Antibody variants against a Burkholderia mallei nuclease

A tryptophan on a beta strand is the landmark of this site on the putative pre-16S rRNA nuclease of Burkholderia mallei. Beside it lie a helix and a short loop that runs through asparagine, leucine and proline. The binder is an antibody Fv, and every chain is numbered sequentially as shown. All structures and outcomes here are computed predictions, untested by experiment.

Target sequence: MSAALSRDATLLAFDYGEKRIGVAVGNLLTRTARALVIVRNLNREHRFKAVGELIAEWKPDALVVGLPLHPDGAPHEMTQRAMRFGNQLNGRFNLPVSWVDERYSSVEARAGLRARGDAADRVDAEAARVILQQYLDGLPDHHEFN

Starting antibody: VH: QVQLQESGPGLVKPSETLSLTCTVSGFSVSDYGLHWVRQAPGKGLEWLGVIYARGRTFYNTPFTSRLTISVDTSKNQFSLKLSSVTAADTAVYYCARMANEIIDHWGQGTLVTVSS VL: EIVLTQSPDFQSVTPKEKVTITCRASQSVIMILHWYQQKPDQSPKLLIKHASDLVSGIPSRFSGSGSGTDFTLTINSLEAEDAATYYCQQTVGMPYTFGQGTKLEIK

Folding the sequences together gives this model.
């Protein structure tokens, strides 16, 4: 099997939003994700300082970013912002970024997301968990991170 | 200004280890994902793997047991070792830099022939 | 792993003609698909990133389109210098993969 990375590799996933960034953590050994926290998206310095602290704490081997798309697959403004965010993660922290098409997220998980103060924080972190779980579920059983 | 250059033996005997070094200029090996890609004569491009400065590596599935990619930040170089080679490993080997999750610069390539 | 299948494998083309090359992915790559040109004895050269973004310095006769699993590279008025092999590549996730290539030759 893999000689490069252990099966216990750690991943962080992000649900990028204009006001908040949801964060989830997961592991290749268990192939499960959990909601972690939100990062306030106040400005560039604040968001990357907060993300940098999470990366220092969790020491992920790879990152995952969700891409919101129109139902037909066409990009829209938030798609480009999420892509720019993921590219900046790669450039700032020198970690690989994989992408998840958010159109294939569970209908029930997305339908349960609602915007309210405390509820909004739980919704955004849960959206990041759904993104990471979709990524983990899509990995082949015979092919793992090296 | 950004340049990558492969170096190493052009001929390797079967069952031995293919070893190449990529020397880079115009950037630091610690700032980018560093890739190896190969191309057998008359064939297409095949991604071999990548290394990130913290030493994390990702290898394509057929190579997981034979491939080692390493980085030497003090020399601004990274390297490839492919063990137990056969004639099927004869190819042009490219080193490459990835920026913004896209390979934006390639070395010139070096042909390695596996032959007795 | 994500398999990329290009069509055609080979095409003999006449200058000034419009040329279309397709790349089909075995599963969605969103729009994280890139096109490279490789001339004989040269390294690959990036033409188009993210399905449709033309790289600075590449002639405007090149364009790309598509999303999900179906992608197209178009050369709107072929020039003799465009005779080369063209590859699509996905970097949506590892392992990264290339299409098998499409070779264009001048008639």
């Amino acid at each position: 099997m893999s000689a490069a990375l252990s099966r216990d590799a750690t991943l962080l996933a992000f649900d990028y939003g204009e006001k908040r960034i949801g964060v989830a953590v997961g592991n290749l050994l268990t192939r499960t994700a959990r909601a972690l926290v939100i990062v306030r998206n106040l400005n560039r310095e604040h968001r990357f300082k907060a993300v940098g602290e999470l990366i220092a704490e969790w020491k992920p081997d790879a990152l995952v970013v969700g891409l919101p798309l129109h139902p037909d697959g066409a990009p829209h403004e938030m798609t480009q912002r999420a892509m720019r965010f993921g590219n900046q993660l790669n450039g700032r922290f020198n970690l690989p970024v994989s992408w998840v098409d958010e159109r294939y997220s569970s209908v029930e998980a997305r339908a349960g997301l609602r915007a309210r103060g405390d509820a909004a924080d739980r919704v955004d972190a849960e959206a990041a968990r759904v993104i990471l779980q979709q990524y983990l579920d899509g990995l082949p059983d015979h092919h793992e991170f090296n | 200004q950004v340049q990558l250059q492969e170096s190493g033996p052009g001929l390797v005997k079967p069952s031995e280890t293919l070893s190449l070094t990529c020397t880079v200029s115009g950037f630091s090996v610690s700032d980018y994902g560093l890739h190896w890609v190969r191309q057998a004569p008359g064939k297409g491009l095949e991604w071999l793997g990548v290394i990130y400065a913290r030493g994390r590596t990702f290898y394509n599935t057929p190579f997981t047991s034979r491939l080692t990619i390493s980085v030497d930040t003090s020399k601004n170089q990274f390297s490839l070792k492919l063990s137990s080679v056969t004639a099927a490993d004869t190819a042009v080997y490219y080193c490459a830099r990835m920026a913004n999750e896209i390979i934006d610069h390639w070395g010139q390539g070096t042909l390695v022939t596996v032959s007795s | 792993e994500i398999v990329l299948t290009q069509s055609p494998d080979f095409q003999s083309v006449t200058p000034k003609e419009k040329v279309t090359i397709t790349c089909r992915a075995s599963q969605s790559v969103i729009m994280i698909l890139h096109w490279y040109q490789q001339k004989p004895d040269q390294s690959p050269k990036l033409l188009i990133k993210h399905a449709s973004d033309l790289v600075s310095g590449i002639p405007s006769r090149f364009s790309g389109s598509g999303s999900g699993t179906d992608f197209t590279l178009t050369i709107n008025s072929l020039e003799a210098e465009d005779a080369a092999t063209y590859y699509c590549q996905q970097t949506v996730g590892m392992p990264y993969t290339f299409g098998q290539g499409t070779k264009l030759e001048i008639k």

At the start, light I30, I32 and V92 gather around target W99, with light V92 also pairing with its backbone. Light M31 and H50 rest against target M83. Heavy Y52 lies along the target's N94, L95 and P96 loop, heavy R56 forms a salt bridge with target D61, and heavy N100 and E101 meet the target helix at N87 and N90. Each trial is compared with the parent, meaning the best design up to that point.

In trial 1, the binder with heavy Y52F is predicted to match the parent. This CDR-H2 ring covers target N94, L95 and P96 with or without its hydroxyl, which therefore seems dispensable. Heavy G33 and A53 gain backbone hydrogen bonds to target N94, while heavy N100 slips off target N87. The replacement is not kept.

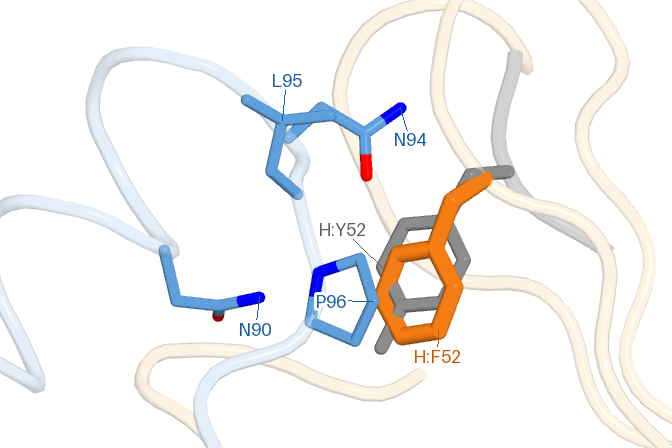
Heavy Y52F, with the old side chain in gray, the new one in orange, and target N90, N94, L95 and P96 in blue. These views use one predicted model apiece and draw its polar contacts as dashes; some don't hold up in repeat predictions, and the text doesn't count them.

Under heavy Y52V/E101Y, in trial 2, predicted affinity falls sharply. The parent has a ring against the target loop and a CDR-H3 glutamate bonded to target N90 and the backbone of V97. The variant cannot be placed reliably, so there are no new contacts to interpret, and this trial alone cannot divide the blame.

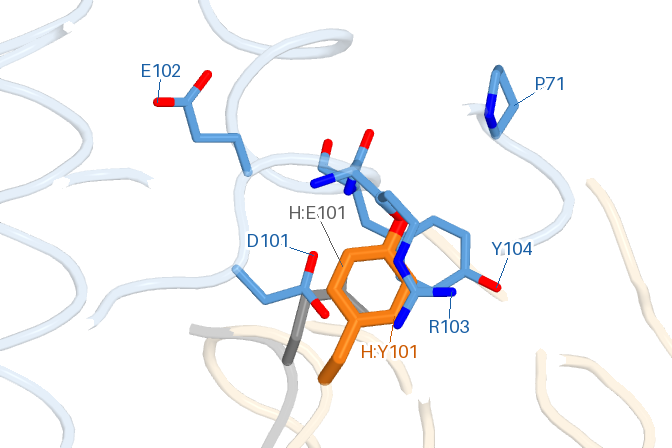
Heavy E101Y near target P71, D101, E102, R103 and Y104, with the old binder laid onto the new pose.

Trial 3 makes heavy E101Y alone, and the outcome is a large decline in predicted binding. Tyrosine keeps the hydrogen bonds to target N90 and V97 and even reaches P96. Its neighbours fare less well: heavy S30 loses its bond to target N94, heavy Y52 leaves target L95, and heavy R56 loses its packing against target D61. I infer that the ring is too bulky here and disturbs the seating of the heavy chain.

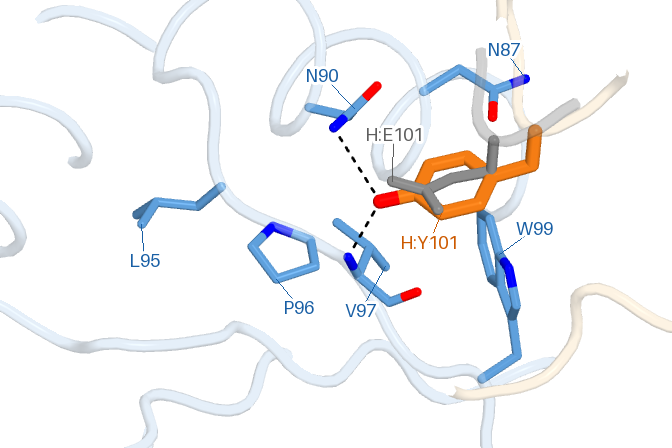
Heavy E101Y among target N87, N90, P96, V97 and W99.

Predicted affinity after heavy G33Q with light I30N/I32N, in trial 4, is greatly reduced, and no trustworthy pose emerges. The isoleucines normally cover target L67 and W99, a greasy surface that should suit asparagine poorly. Glutamine also adds bulk where heavy G33 grazes target N94. Either effect could be responsible.

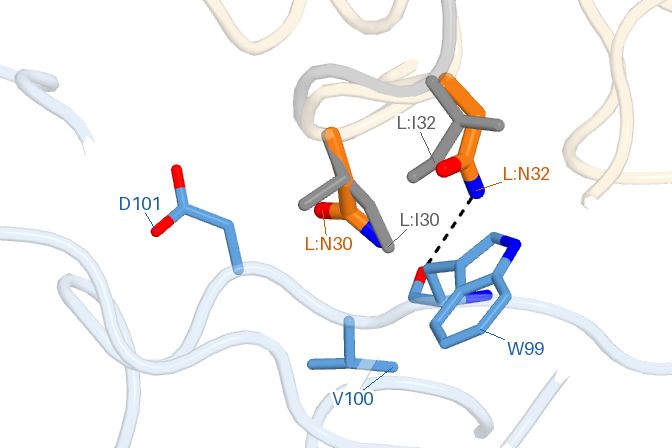
Light I30N/I32N near target W99, V100 and D101, with the old binder superposed on the new pose.

In trial 5, the binder with heavy R56K/Y59F is predicted to underperform the parent. Lysine preserves the salt bridge to target D61, while the phenylalanine, also in CDR-H2, trades target A4 and N146 for S2. Across the interface, light I30 loses target W99 and V100, and light M31 loses target P75. That thinner packing may outweigh the hydrogen bonds gained by heavy G33 and R54, though neither replacement is isolated.

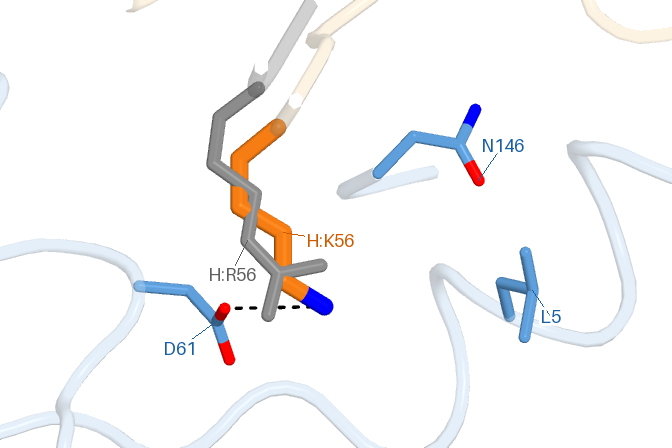
Heavy R56K beside target L5, D61 and N146.

Under heavy S30H with light H50M, in trial 6, modelled affinity hardly moves, and the parent stays. Heavy position 30 in CDR-H1 bonds to target N94 through its backbone, which histidine can do as well as serine. In light CDR-L2, methionine takes over the contact with target M83, apparently with no advantage from its greater hydrophobicity.

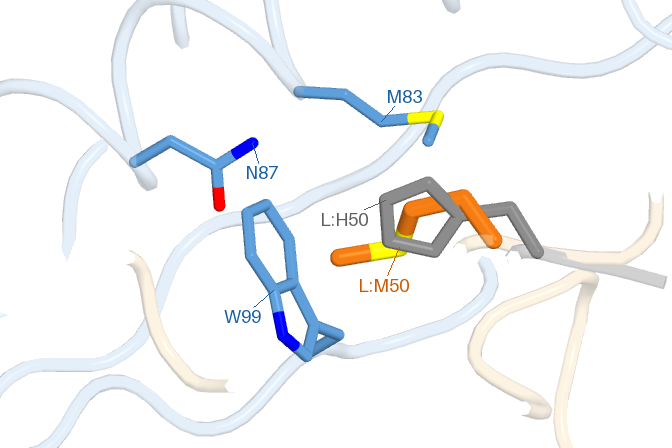
Light H50M beside target M83, N87 and W99.

Trial 7 introduces heavy Y52M, and the outcome is a steep decline in predicted binding. The tyrosine's fit along target N94, L95 and P96 gives way to a complex too uncertain to read. Since phenylalanine is tolerated, this loop probably needs a flat, rigid ring, which a flexible hydrophobic chain cannot imitate.

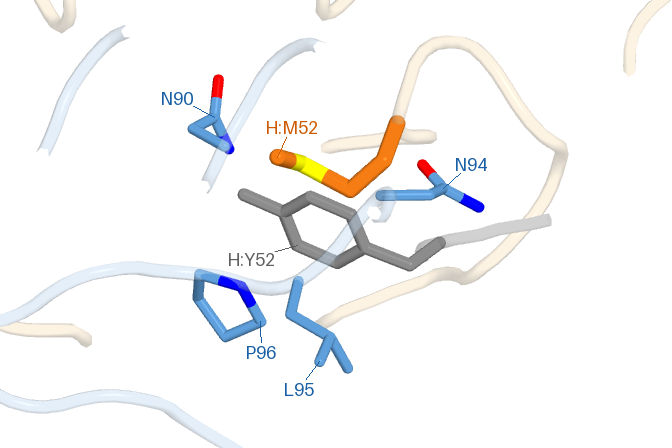
Heavy Y52M with target N90, N94, L95 and P96.

Predicted affinity after heavy N100T, in trial 8, is slightly improved. Threonine leans on target N87 as asparagine does, and its backbone now forms a hydrogen bond to target N90. The replacement may settle CDR-H3 a little better against the helix. It is carried forward.

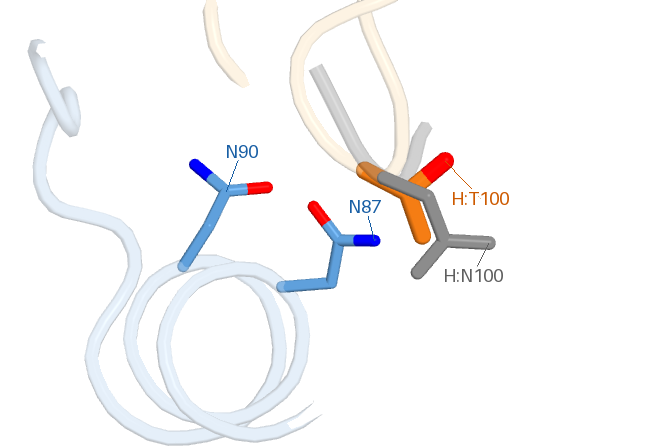
Heavy N100T beside target N87 and N90.

In trial 9, the binder with heavy R54Q is expected to bind about as well as the parent. The CDR-H2 arginine only brushes target K59, and glutamine makes no lasting contact. Separating two positive charges might help in principle, but these seem too loosely associated to matter. Heavy R56 gains target L95 as light M94 loses target P96, and the parent is retained.

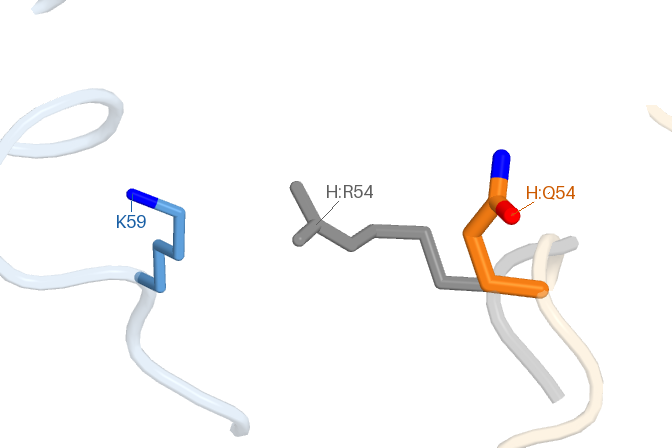
Heavy R54Q with target K59.

Under heavy Y32H/Y52F, in trial 10, predicted affinity moves upward. Heavy Y32 in CDR-H1 scarcely reaches target N94, whereas the histidine bonds to it through the backbone. Heavy F52 keeps the loop covered, heavy A53 pairs with the backbone of target N94, and heavy E101 adds a backbone bond to target N90. Heavy Y52F alone is neutral in the starting design, which suggests that the gain comes from the histidine or the combination. Both replacements enter the parent.

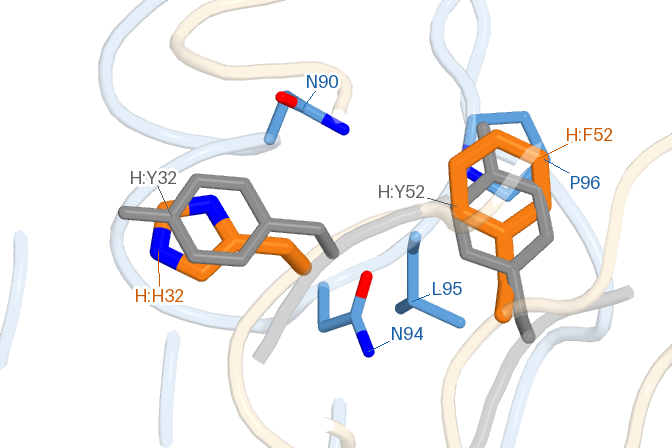
Heavy Y32H/Y52F around target N90, N94, L95 and P96.

Trial 11 brings in light G93R, and the outcome is no appreciable change in predicted binding. The CDR-L3 glycine skims target S98, while arginine extends to target Y135. Heavy R56 also ends up near the like charge of target R7, which might offset the added contact. The parent is unchanged.

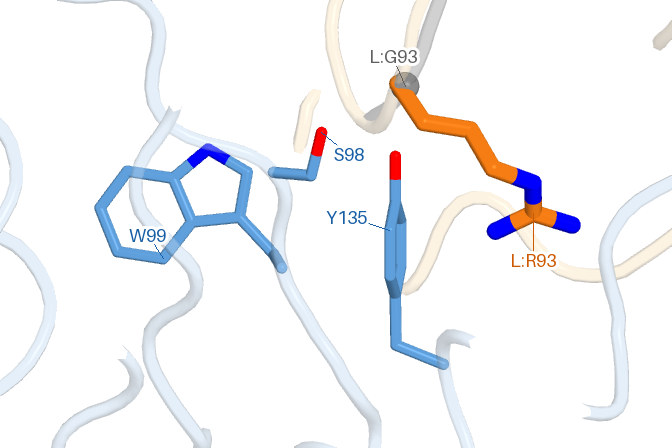
Light G93R near target S98, W99 and Y135.

Predicted affinity after heavy F52Q/E101T, in trial 12, is much reduced. The ring over the target loop and the glutamate reaching target N90 and V97 are both removed, and the antibody finds no dependable placement. Losing the ring is a plausible cause, given trial 7, but the threonine's share is unknown.

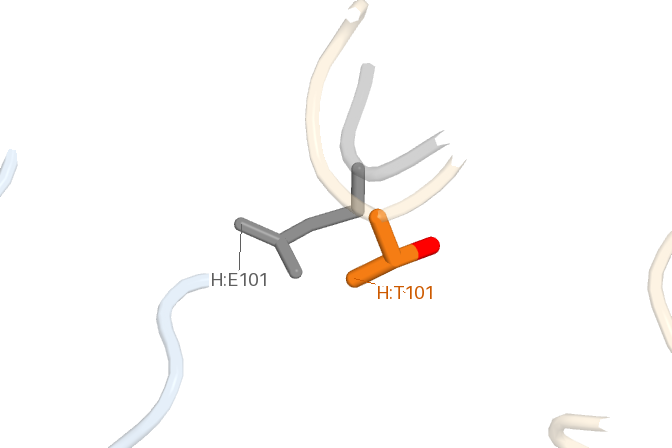
Heavy E101T, with the old binder laid onto the new pose and no target residues drawn.

In trial 13, the binder with heavy E101L is predicted to outbind the parent slightly. Leucine gives up the glutamate's side-chain hydrogen bonds but keeps the backbone bond to target N90, still lies against target N90 and V97, and now touches target W99. Burying a carboxylate costs hydration, so a nonpolar side chain may be the better bargain. Although light M31 loses target T79 and light I32 loses target L67, this becomes the parent.

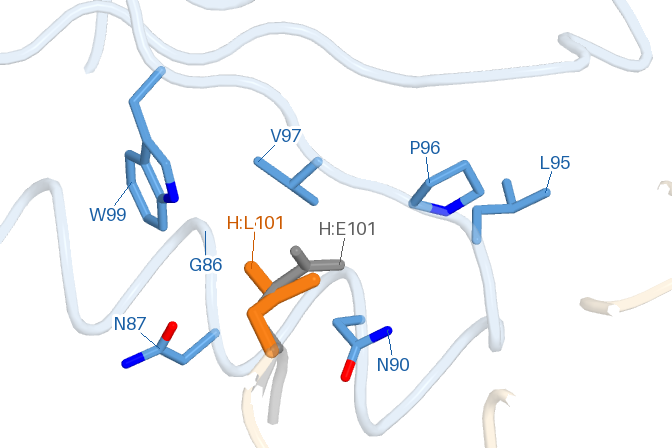
Heavy E101L among target N87, N90, V97 and W99.

Under heavy T100E, in trial 14, computed affinity stays about level. Glutamate reproduces the threonine's contact with target N87 and its backbone bond to target N90, and the new charge finds no evident partner. Heavy F58 shifts from the target's C-terminal tail toward its N terminus. The parent keeps threonine.

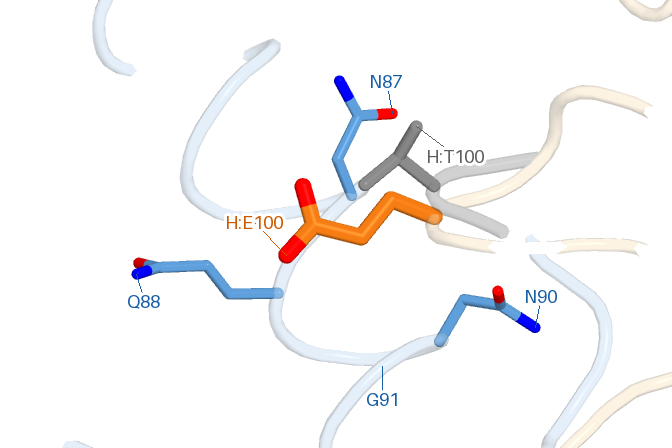
Heavy T100E beside target N87, Q88, N90 and G91.

Trial 15 combines heavy T100L with light I30F, and predicted binding shows essentially no change. Leucine meets target N87 and N90 just as threonine does. In CDR-L1, phenylalanine keeps target L67, W99 and D101 and adds L69, but light V92 loses its packing against target W99. The larger ring may simply redistribute contact over this patch. Neither replacement is kept.

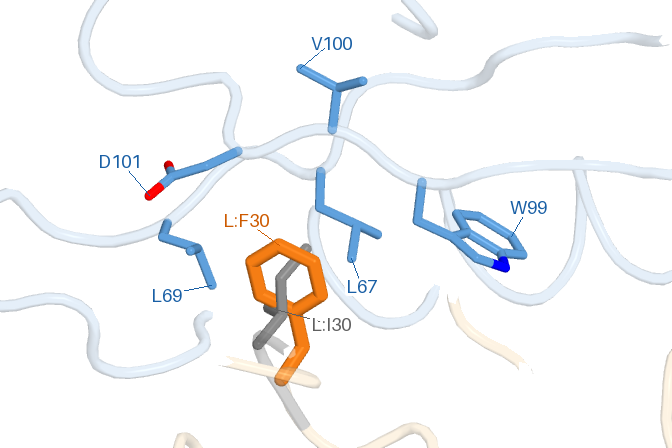
Light I30F against target L67, L69, W99, V100 and D101.

Predicted affinity after heavy R56Y/A99K, in trial 16, is reduced. Tyrosine spreads over target D61, P96, F145 and N146 but cannot form the salt bridge, while the CDR-H3 lysine, like the alanine, only grazes target N90. Heavy F58 also loses target P96, and light I30 loses target W99. The missing charge pair is a reasonable suspect, although the lysine and the lost packing may contribute.

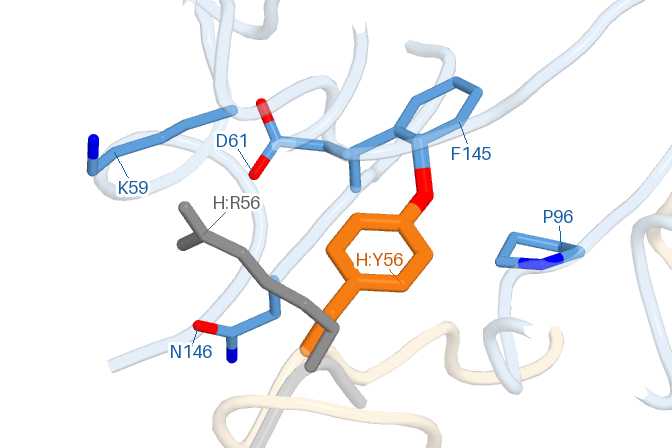
Heavy R56Y with target K59, D61, P96, F145 and N146.

In trial 17, the binder with heavy T100E/L101G and light G93R is predicted to outbind the parent by a small margin. Glycine sheds the leucine's packing against target N90, V97 and W99, yet both heavy positions keep their backbone bonds to N90. Heavy E100 still rests on target N87, light R93 lightly brushes target S98 and Y135, and light I32 regains target L67. The glutamate and arginine are each neutral in earlier trials, but glycine is never tested alone, and the contacts do not clearly explain the gain. All three replacements are kept.

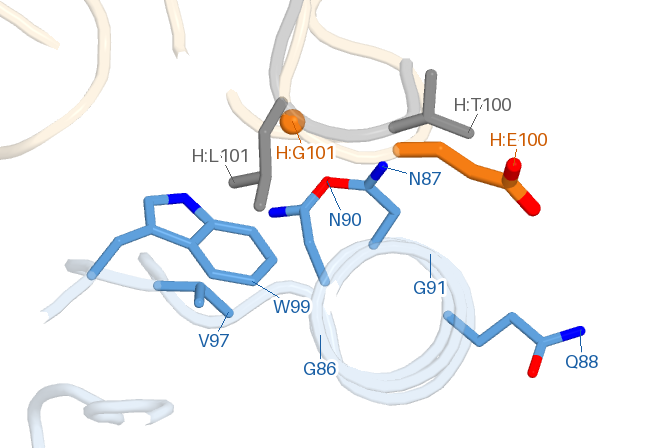
Heavy T100E/L101G near target N87, N90, V97 and W99.

The best design overall thus carries heavy Y32H/Y52F/N100E/E101G and light G93R. Its interface is modelled with confidence, and its predicted binding is far better than that of the starting antibody.

Final antibody: VH: QVQLQESGPGLVKPSETLSLTCTVSGFSVSDHGLHWVRQAPGKGLEWLGVIFARGRTFYNTPFTSRLTISVDTSKNQFSLKLSSVTAADTAVYYCARMAEGIIDHWGQGTLVTVSS VL: EIVLTQSPDFQSVTPKEKVTITCRASQSVIMILHWYQQKPDQSPKLLIKHASDLVSGIPSRFSGSGSGTDFTLTINSLEAEDAATYYCQQTVRMPYTFGQGTKLEIK

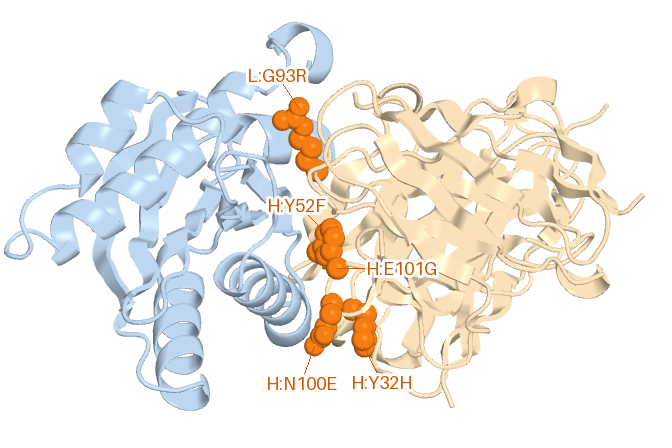
The whole final complex, with the target in pale blue, the antibody in pale orange, and side chains that differ from the start as orange spheres.

The predictions favor a binder that combines backbone hydrogen bonds with well-placed nonpolar side chains. Over target N94, L95 and P96, they favor phenylalanine or tyrosine at heavy 52, with the backbones of heavy 30, 32, 33 and 53 bonding to N94. Around target L67 and W99, they favor keeping light 30 and 32 hydrophobic, alongside the backbone pairing of light V92. At target D61, arginine remains the preferred residue at heavy 56, though its alternatives are tested only alongside other replacements.

At target N87 and N90, the position of the CDR-H3 backbone appears to matter more than side-chain hydrogen bonds. Heavy 100 accepts threonine, glutamate or leucine, and heavy 101 does well with leucine or, in the final combination, glycine. The clearest things to avoid are losing the ring at heavy 52 and placing tyrosine at heavy 101. Polar replacements at light 30 and 32 and bulk at heavy 33 are suspect as a group, and extra contacts with the target's termini bring no consistent predicted benefit.